Designing a minibinder against a bacterial isochorismatase-like protein

A phenylalanine stands out from a helix of this target, a bacterial isochorismatase-like domain-containing protein. Around it lie loops rich in proline and glycine, edged by charged side chains. An 82-residue minibinder is modelled against this site.

Target sequence: MHALLILDMQVGLFQGPDKPWLGDRLLSTLNDLIYRAQKAGSPVFLARHTGPAGSPIEPGSPFTQLVNGLALEGSEIIFDKTRPNAFAFTNLAEQLRSKGVDTVLIAGMKTQYCIDSTCRAARDLGFEAILIEDGHTCSDTPVMSANAIIDHHNATLVGAFCQVMKATECEFK

Starting binder: MSEEEKIEEAKEAFKEFLSPRQFEYLIKFLDENGLTFEERAKIFSKVLKNEDLALFLYSLWFEYFLYGQEDKFLEVVKKLVR

The two are predicted to dock like this:
Amino acid sequence: MHALLILDMQVGLFQGPDKPWLGDRLLSTLNDLIYRAQKAGSPVFLARHTGPAGSPIEPGSPFTQLVNGLALEGSEIIFDKTRPNAFAFTNLAEQLRSKGVDTVLIAGMKTQYCIDSTCRAARDLGFEAILIEDGHTCSDTPVMSANAIIDHHNATLVGAFCQVMKATECEFK
Amino acid sequence: MSEEEKIEEAKEAFKEFLSPRQFEYLIKFLDENGLTFEERAKIFSKVLKNEDLALFLYSLWFEYFLYGQEDKFLEVVKKLVR
């Protein structure tokens, strides 16, 4: 069975000067994936990156919440994580196994942080992983454009760490 | 106005973005990273007069904290006190 895992689509990451590259297009792609996963009965998990009480990323603060542009119906599983790797110190792997999930479709942000780390971890934990080629983004850095970072990660992660597929080519079952 | 009074006013300006606990965390973070009381008061004085600056600084702090890059946030803050 496939599950959809969406990383860190949080208000605070859209508010600053480092805007996610093509963030509106990403939201559209994610909403299509969410709809198709739900129609097929595939579980949808959404991670929020949070941190210590008092910190700017403390749980429950407005900037940690998922962006309103995600079209959620209420059956999705929202969880907090404190590391870039969504499996680290969470019950995600246990929840996936309990639901009979063997393949995780990974999408969200940011490409070189939580997407990278989570893709690299999934097979070591016994899951197949599919990175959604057009389903992740990041911001420009001083040394590399967001587009170059995204292309680099799709080319690097495929094979040893995960499969890479366009959102339109993915199937849920 | 005393530096203490400036900090009390800055706490009020940030209340729309930060809980009292988060404000205390921010003060401690700045103090531990070498900003003097006067330097912290200068930042807060600027924030009191400019809500867009407050939101900008909080947004940077959020993102850089999340990715473990607080030194980049400090660089911006230190430029504001020069």

All structures and binding changes here come from a computer model's assessment of predicted interfaces, and none is measured.

That phenylalanine is the target's Phe63. The binder's fourth helix runs past it, reaching from the target's Pro17 and Asp18 to its Lys110 and Tyr113, while the second helix meets the target loop spanning Pro52 to Glu58. Every substitution is in the binder, and each design is built on and compared with the baseline, the best design so far.

1. What does Leu66Ala + Tyr67Ala do at the end of the fourth helix? It is computed to be unfavorable. The binder's Leu66 nestles among the target's Leu13, His49 and Ile57, but alanine reaches only Ile57. Its neighbor Tyr67 lies against the target's Lys110 and Tyr113, and alanine keeps only Tyr113. Less buried surface is the likely cost, though the two shares cannot be separated.

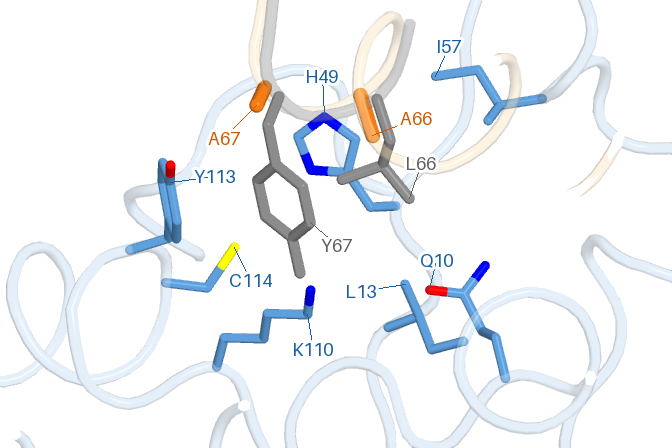
Leu66Ala + Tyr67Ala near the target's Leu13, His49, Ile57, Lys110 and Tyr113, with old side chains gray, new ones orange and target residues blue. These views use one predicted model apiece and draw its polar contacts as dashes; a bond that most other predictions lack is treated as absent in the text.

2. How does Arg21Leu + Tyr67Ala, one substitution in each contacting helix, fare? The computed effect is strongly unfavorable. The binder's Arg21 rests on the target's Ala53 and Gly54 and forms a salt bridge with its Glu58, whereas leucine only grazes them. Ala67 hardly reaches the target's Tyr113, and the binder's Gln69 loses its hydrogen bond to that residue. The binder's Leu60 and Glu63 also shed contacts, suggesting a widespread loosening.

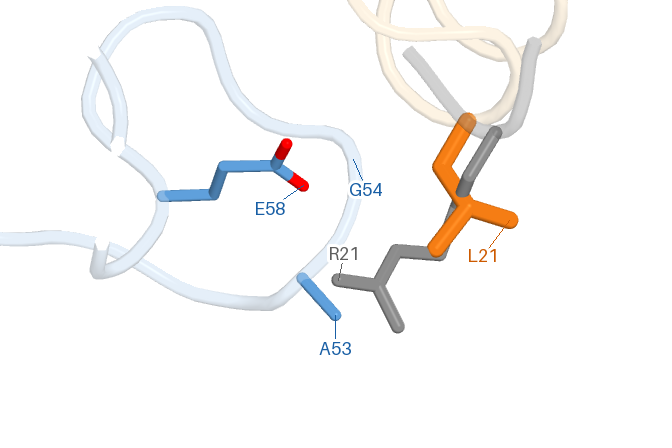
Arg21Leu beside the target's Ala53, Gly54 and Glu58.

3. What follows from Ser59Thr + Leu66Trp, both in the fourth helix? This design is computed to be unfavorable, although both new side chains touch more of the target. Thr59 adds the target's Gly16 and Phe63 to Gln15. Trp66 extends to its Asp8, Lys110, Tyr113 and Cys114 and hydrogen-bonds to its Gln10. However, the binder's Glu63 leaves the target's Leu13, and Gln69 loses its bond to the target's Tyr113. The bulky indole may displace its neighbors.

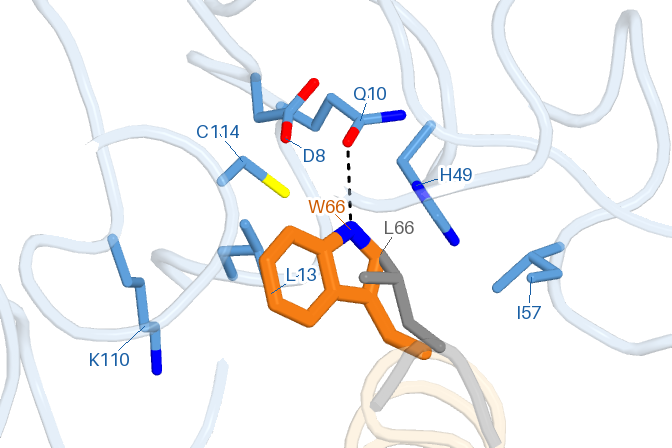
Leu66Trp among the target's Asp8, Gln10, Leu13, His49, Ile57, Lys110 and Cys114.

4. Where does Glu51Pro + Tyr58Phe + Phe62Tyr lead? The result is computed to be neutral. Binder position 51 has no lasting target contact with either residue. Phe58 still covers the target's Pro56 and Phe63 but lacks the hydroxyl that bonded to the Pro56 backbone. Tyr62 stays in the hollow formed by the target's Gly12, Leu13, Pro56, Ile57, Phe63 and Thr64, adding hydrogen bonds to Gln10 and the Phe63 backbone. Gains and losses may cancel, or the rings may matter more than their hydroxyls.

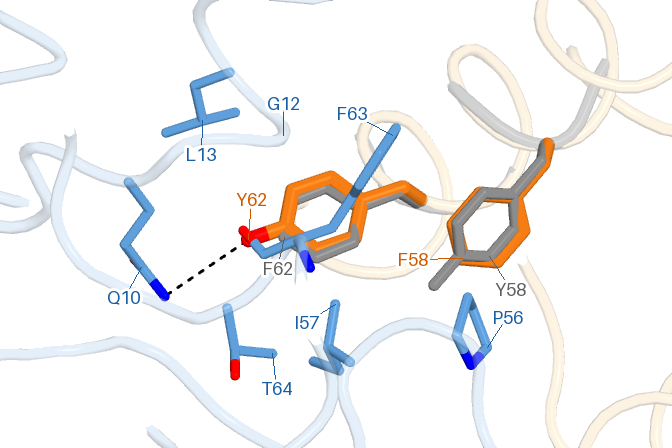
Phe62Tyr + Tyr58Phe with the target's Gln10, Leu13, Pro56, Ile57 and Phe63.

5. What about Tyr25Gln + Tyr58Ile + Trp61Phe, which replaces three aromatic residues? It is computed to be unfavorable. Gln25 keeps the target's Gly54 but loses Ser55, and Phe61 touches the target's Pro56 as tryptophan did. Ile58 retains the target's Phe63 while giving up both the packing and the hydrogen bond at Pro56. Flat rings stack well against proline, so losing the ring at binder position 58 is a plausible cause, though not an isolated one.

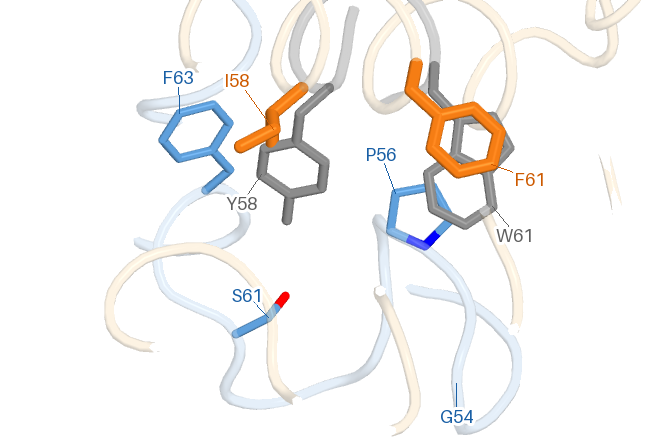
Tyr58Ile + Trp61Phe near the target's Gly54, Pro56, Ser61 and Phe63.

6. How does the model treat Gln22Tyr + Phe65His? It is computed to be neutral, with the binder shifting on the target. Gln22 hydrogen-bonds to the target's Ser55 backbone, whereas Tyr22 bonds to its Glu58 and leans on its Ser61 and Pro62. His65 keeps the target's Ser55, Pro56 and Ile57 but not Pro52. In the new pose, the binder's Glu3 and Lys6 form salt bridges with the target's Lys19 and Asp24, perhaps offsetting contacts lost along the Gly54 to Pro56 stretch.

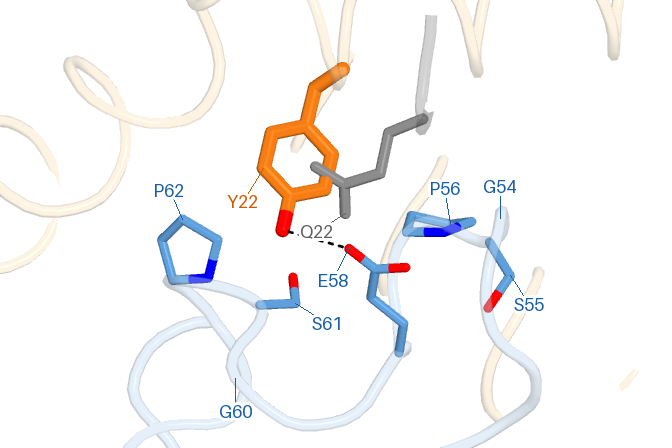
Gln22Tyr beside the target's Gly54, Ser55, Glu58, Ser61 and Pro62.

7. What is the effect of Leu55Arg + Leu66Phe, at opposite ends of the fourth helix? Again the computed change is neutral. Leu55 touches the target's Phe63, while arginine finds no stable partner. Phe66 preserves the leucine's contacts, adds the target's Asp8 and Gln10, and makes a backbone hydrogen bond with its His49. The binder's Tyr58 also loses its packing against the target's Pro56. A phenyl ring seems to fit this pocket, but any benefit could be masked by the losses.

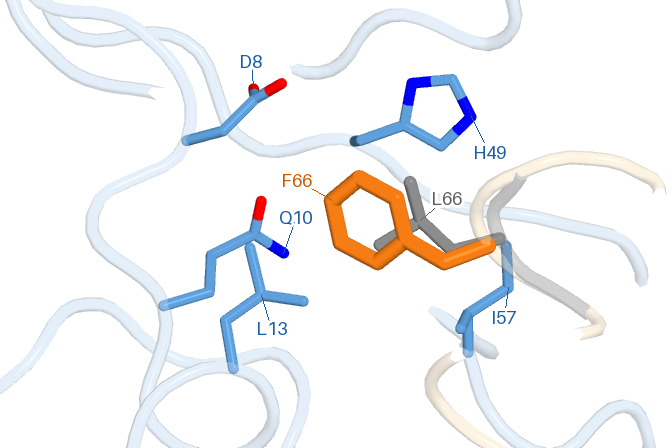
Leu66Phe among the target's Asp8, Gln10, Leu13, His49 and Ile57.

8. What comes of Trp61Leu + Glu63Ser + Phe65Ala, all in the fourth helix? The combination is computed to be strongly unfavorable. Leu61 still meets the target's Pro56, but Ser63 gives up the glutamate's salt bridge to the target's Lys110 and only skims its Leu13. Ala65 keeps Pro56 alone from the stretch of target loop that phenylalanine covered, and the binder's Leu66 loses the target's Ile57. Removing a charge pair and nonpolar cover together probably explains the size of the drop.

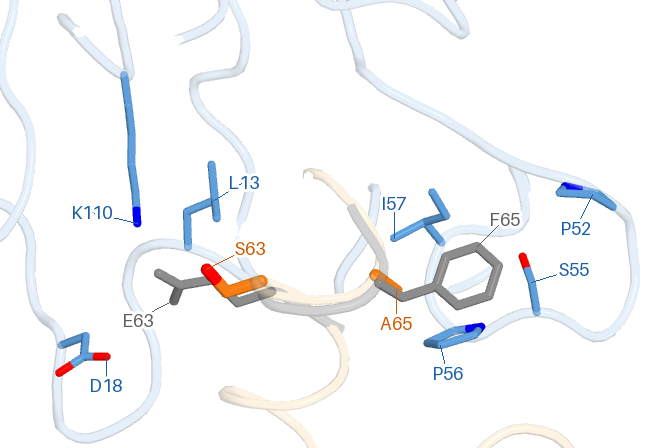
Phe65Ala + Glu63Ser with the target's Leu13, Pro52, Pro56, Ile57 and Lys110.

9. How does Arg21Gln + Gln22His play out in the second helix? It is computed to be unfavorable. Gln21 makes no lasting contact, so the salt bridge to the target's Glu58 disappears. His22 only brushes the target's Glu58, Ser61 and Pro62, without the former bond to the Ser55 backbone. The binder's Tyr25 picks up a hydrogen bond to the target's Glu58, which apparently does not compensate.

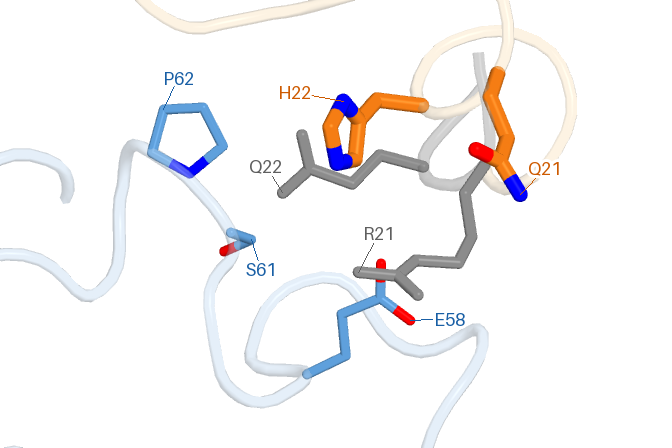
Gln22His + Arg21Gln near the target's Glu58, Ser61 and Pro62, with the old binder laid onto the new pose.

10. What happens with Phe56Tyr + Leu60Arg, one turn apart in the fourth helix? This design is computed to be favorable and becomes the baseline. Both binder positions touch the target's Pro17 before and after, and Arg60 adds a salt bridge to its Asp18. Arginine suits this spot because its long stem can lie along the proline while its charged tip reaches the acid. That bridge is the likeliest source of the gain, although Tyr56 may contribute.

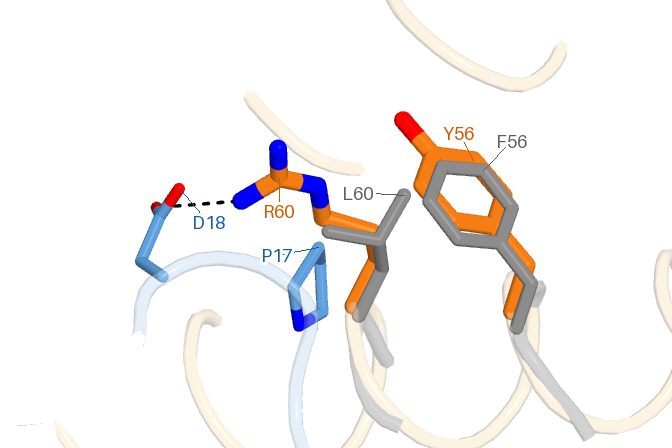
Leu60Arg + Phe56Tyr beside the target's Pro17 and Asp18.

11. What does the model make of Tyr25Gly + Leu35Ile + Ser59Leu? It is computed to be favorable, and these substitutions join Tyr56 and Arg60 in the baseline. Gly25 gives up most of the tyrosine's contact with the target's Gly54 and Ser55, and the binder's loop position 35 stays clear of the interface. Ser59 only grazes the target in the preceding baseline, whereas Leu59 settles against its Gly12, Gly16 and Phe63. The binder's Phe17 and Leu55 also gain contact with that Phe63. Glycines leave room for a nonpolar side chain, so leucine probably helps by filling it, though it is not tested alone.

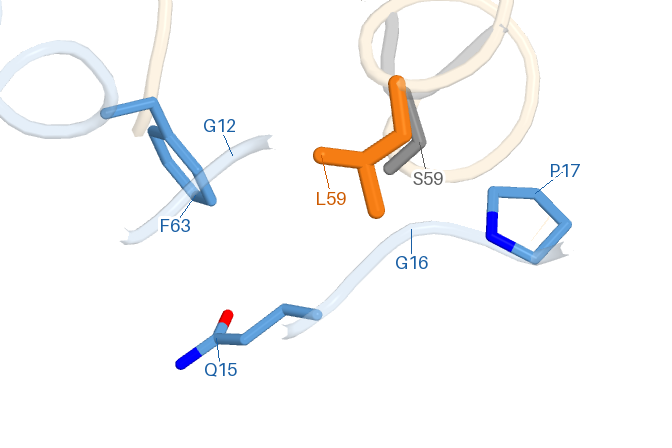
Ser59Leu among the target's Gly12, Gln15, Gly16, Pro17 and Phe63.

12. How does Phe17Asp + Arg60Ala compare? The computed outcome is unfavorable. From a binder loop, Phe17 rests against the target's Phe63, which aspartate scarcely reaches. Ala60 loses the salt bridge to the target's Asp18 and nearly all contact with its Pro17. The binder's Glu63 gains contacts with those two residues, but Tyr56 lets go of the target's Pro17 and Leu59 of its Gly16. Both the missing bridge and the thinner nonpolar cover may count.

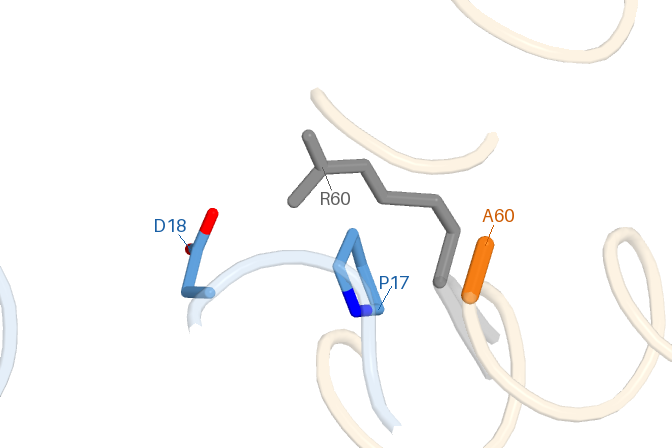
Arg60Ala beside the target's Pro17 and Asp18.

13. What results from Phe17Leu + Phe65Tyr? The pair is computed to be neutral. Leu17 maintains contact with the target's Phe63, suggesting that an aliphatic side chain can serve here. Tyr65 covers the target's Ser55, Pro56 and Ile57 and misses Pro52, as histidine did, so that outer contact looks dispensable. The binder's Tyr58 adds a hydrogen bond to the target's Ser61.

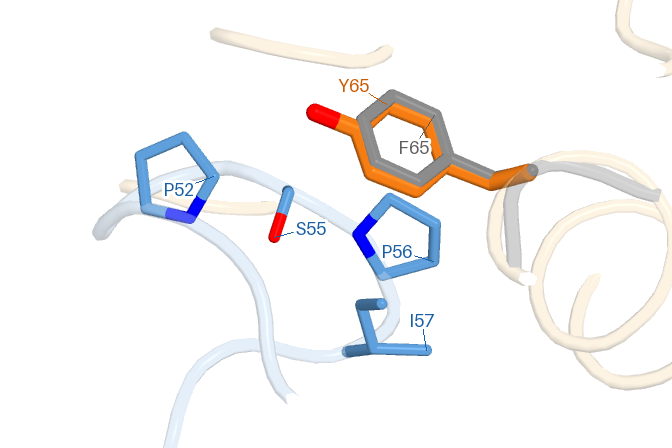
Phe65Tyr along the target's Pro52, Ser55, Pro56 and Ile57.

14. Where does Phe17Tyr + Arg21Asp + Phe62Ser leave the design? It is computed to be unfavorable. Tyr17 leaves the target's Phe63 and only brushes its Pro62, while Asp21 makes no lasting contact. Ser62 keeps the target's Pro56 and Phe63 but abandons Gly12, Leu13, Ile57 and Thr64. The binder's Leu55 and Leu59 lose contacts too. Emptying a largely nonpolar hollow is probably costly, and new hydrogen bonds from the binder's Gln22 and Tyr58 do not appear to repay it.

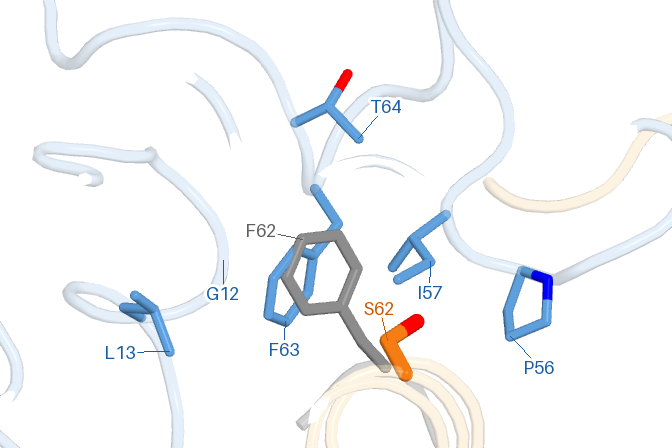
Phe62Ser among the target's Gly12, Leu13, Pro56, Ile57, Phe63 and Thr64.

15. What does Arg21Pro + Arg60Lys bring? Its effect is computed to be strongly unfavorable. Lys60 preserves both the contact with the target's Pro17 and the salt bridge to its Asp18. Pro21 loses the arginine's contacts, and the binder's neighboring Gln22 comes away from the target's Gly54, Ser55 and Glu58. Proline has a constrained backbone and no amide hydrogen, so it may distort this part of the second helix, making it the likelier cause.

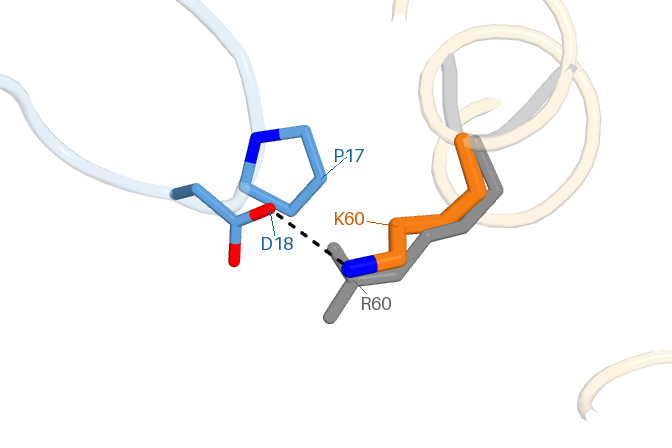
Arg60Lys beside the target's Pro17 and Asp18.

16. And how does Phe17Leu + Arg21Glu + Leu66Ile fare? It is computed to be neutral. Leu17 holds the target's Phe63, Ile66 meets the same target residues as leucine, and the binder's Tyr58 again bonds to the target's Ser61. Glu21 replaces the salt bridge with a like charge near the target's Glu58. The contacts do not explain why this is tolerated, but the result warns against blaming earlier losses on that bridge alone.

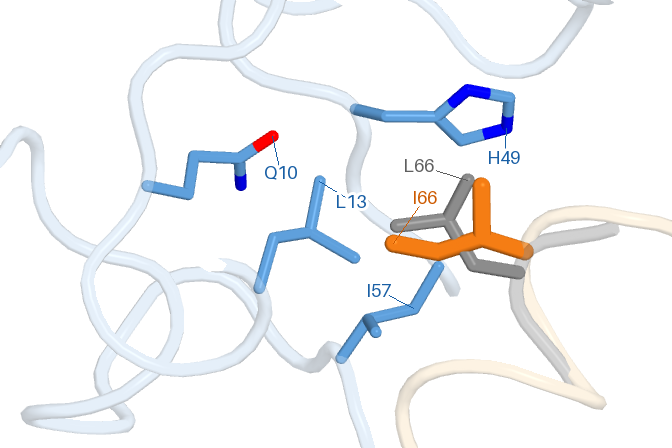
Leu66Ile among the target's Gln10, Leu13, His49 and Ile57.

17. What is the outcome of Gln22His + Tyr58Lys + Gln69Glu? This design is computed to be strongly unfavorable. Glu69 keeps the hydrogen bond to the target's Tyr113. His22, however, loses every stable contact, including bonds to the target's Ser55 and Pro56 backbone. Lys58 touches the target's Phe63 but no longer covers or bonds to Pro56, and the binder's Arg21 slips off the target's Ala53 and Gly54. Releasing this loop from both helices at once probably accounts for the decline.

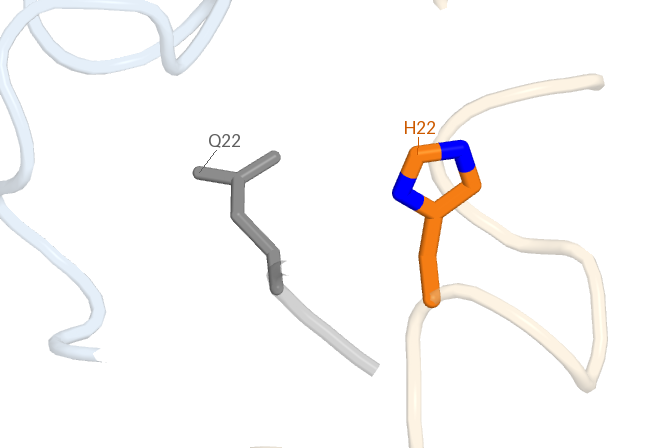
Gln22His with the old binder laid onto the new pose and no target residue close enough to be drawn.

The best design overall is design 11, carrying Tyr25Gly + Leu35Ile + Phe56Tyr + Ser59Leu + Leu60Arg. Its binding is computed to be favorable relative to the start, and its interface is predicted with confidence.

Final binder: MSEEEKIEEAKEAFKEFLSPRQFEGLIKFLDENGITFEERAKIFSKVLKNEDLALYLYLRWFEYFLYGQEDKFLEVVKKLVR

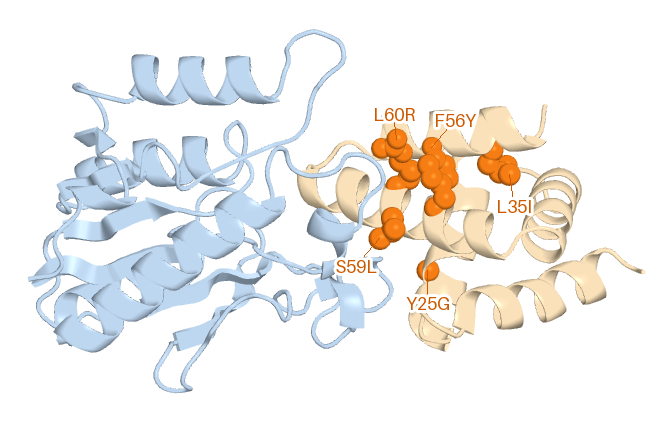
The whole final complex, with the target pale blue, the binder pale orange and the side chains that differ from the start as orange spheres.

What does this target want from a binder? Since substitutions always come in groups, each preference is an inference. The predictions favor nonpolar cover around the target's Phe63, with leucine at binder position 59, phenylalanine or leucine at 17, and phenylalanine or tyrosine at 62. Along the target's Pro56 and Ile57, they favor rings at binder positions 58 and 65, with Trp61 retained. The pocket by the target's Leu13 and His49 accepts leucine, isoleucine or phenylalanine at binder position 66.

At the edges, the predictions favor the binder's Arg60 against the target's Pro17 and Asp18, and keeping Glu63 and Tyr67 by the target's Lys110. Binder position 22 seems to want a side chain that hydrogen-bonds to the target's Ser55 to Glu58 stretch. Arginine is a reasonable choice at 21, though its salt bridge is not essential, and position 25 needs no large side chain.

The predictions discourage shrinking binder positions 62, 65, 66 or 67 to alanine or serine, replacing the ring at 58 with isoleucine or lysine, and placing tryptophan at 66, histidine at 22 or proline at 21.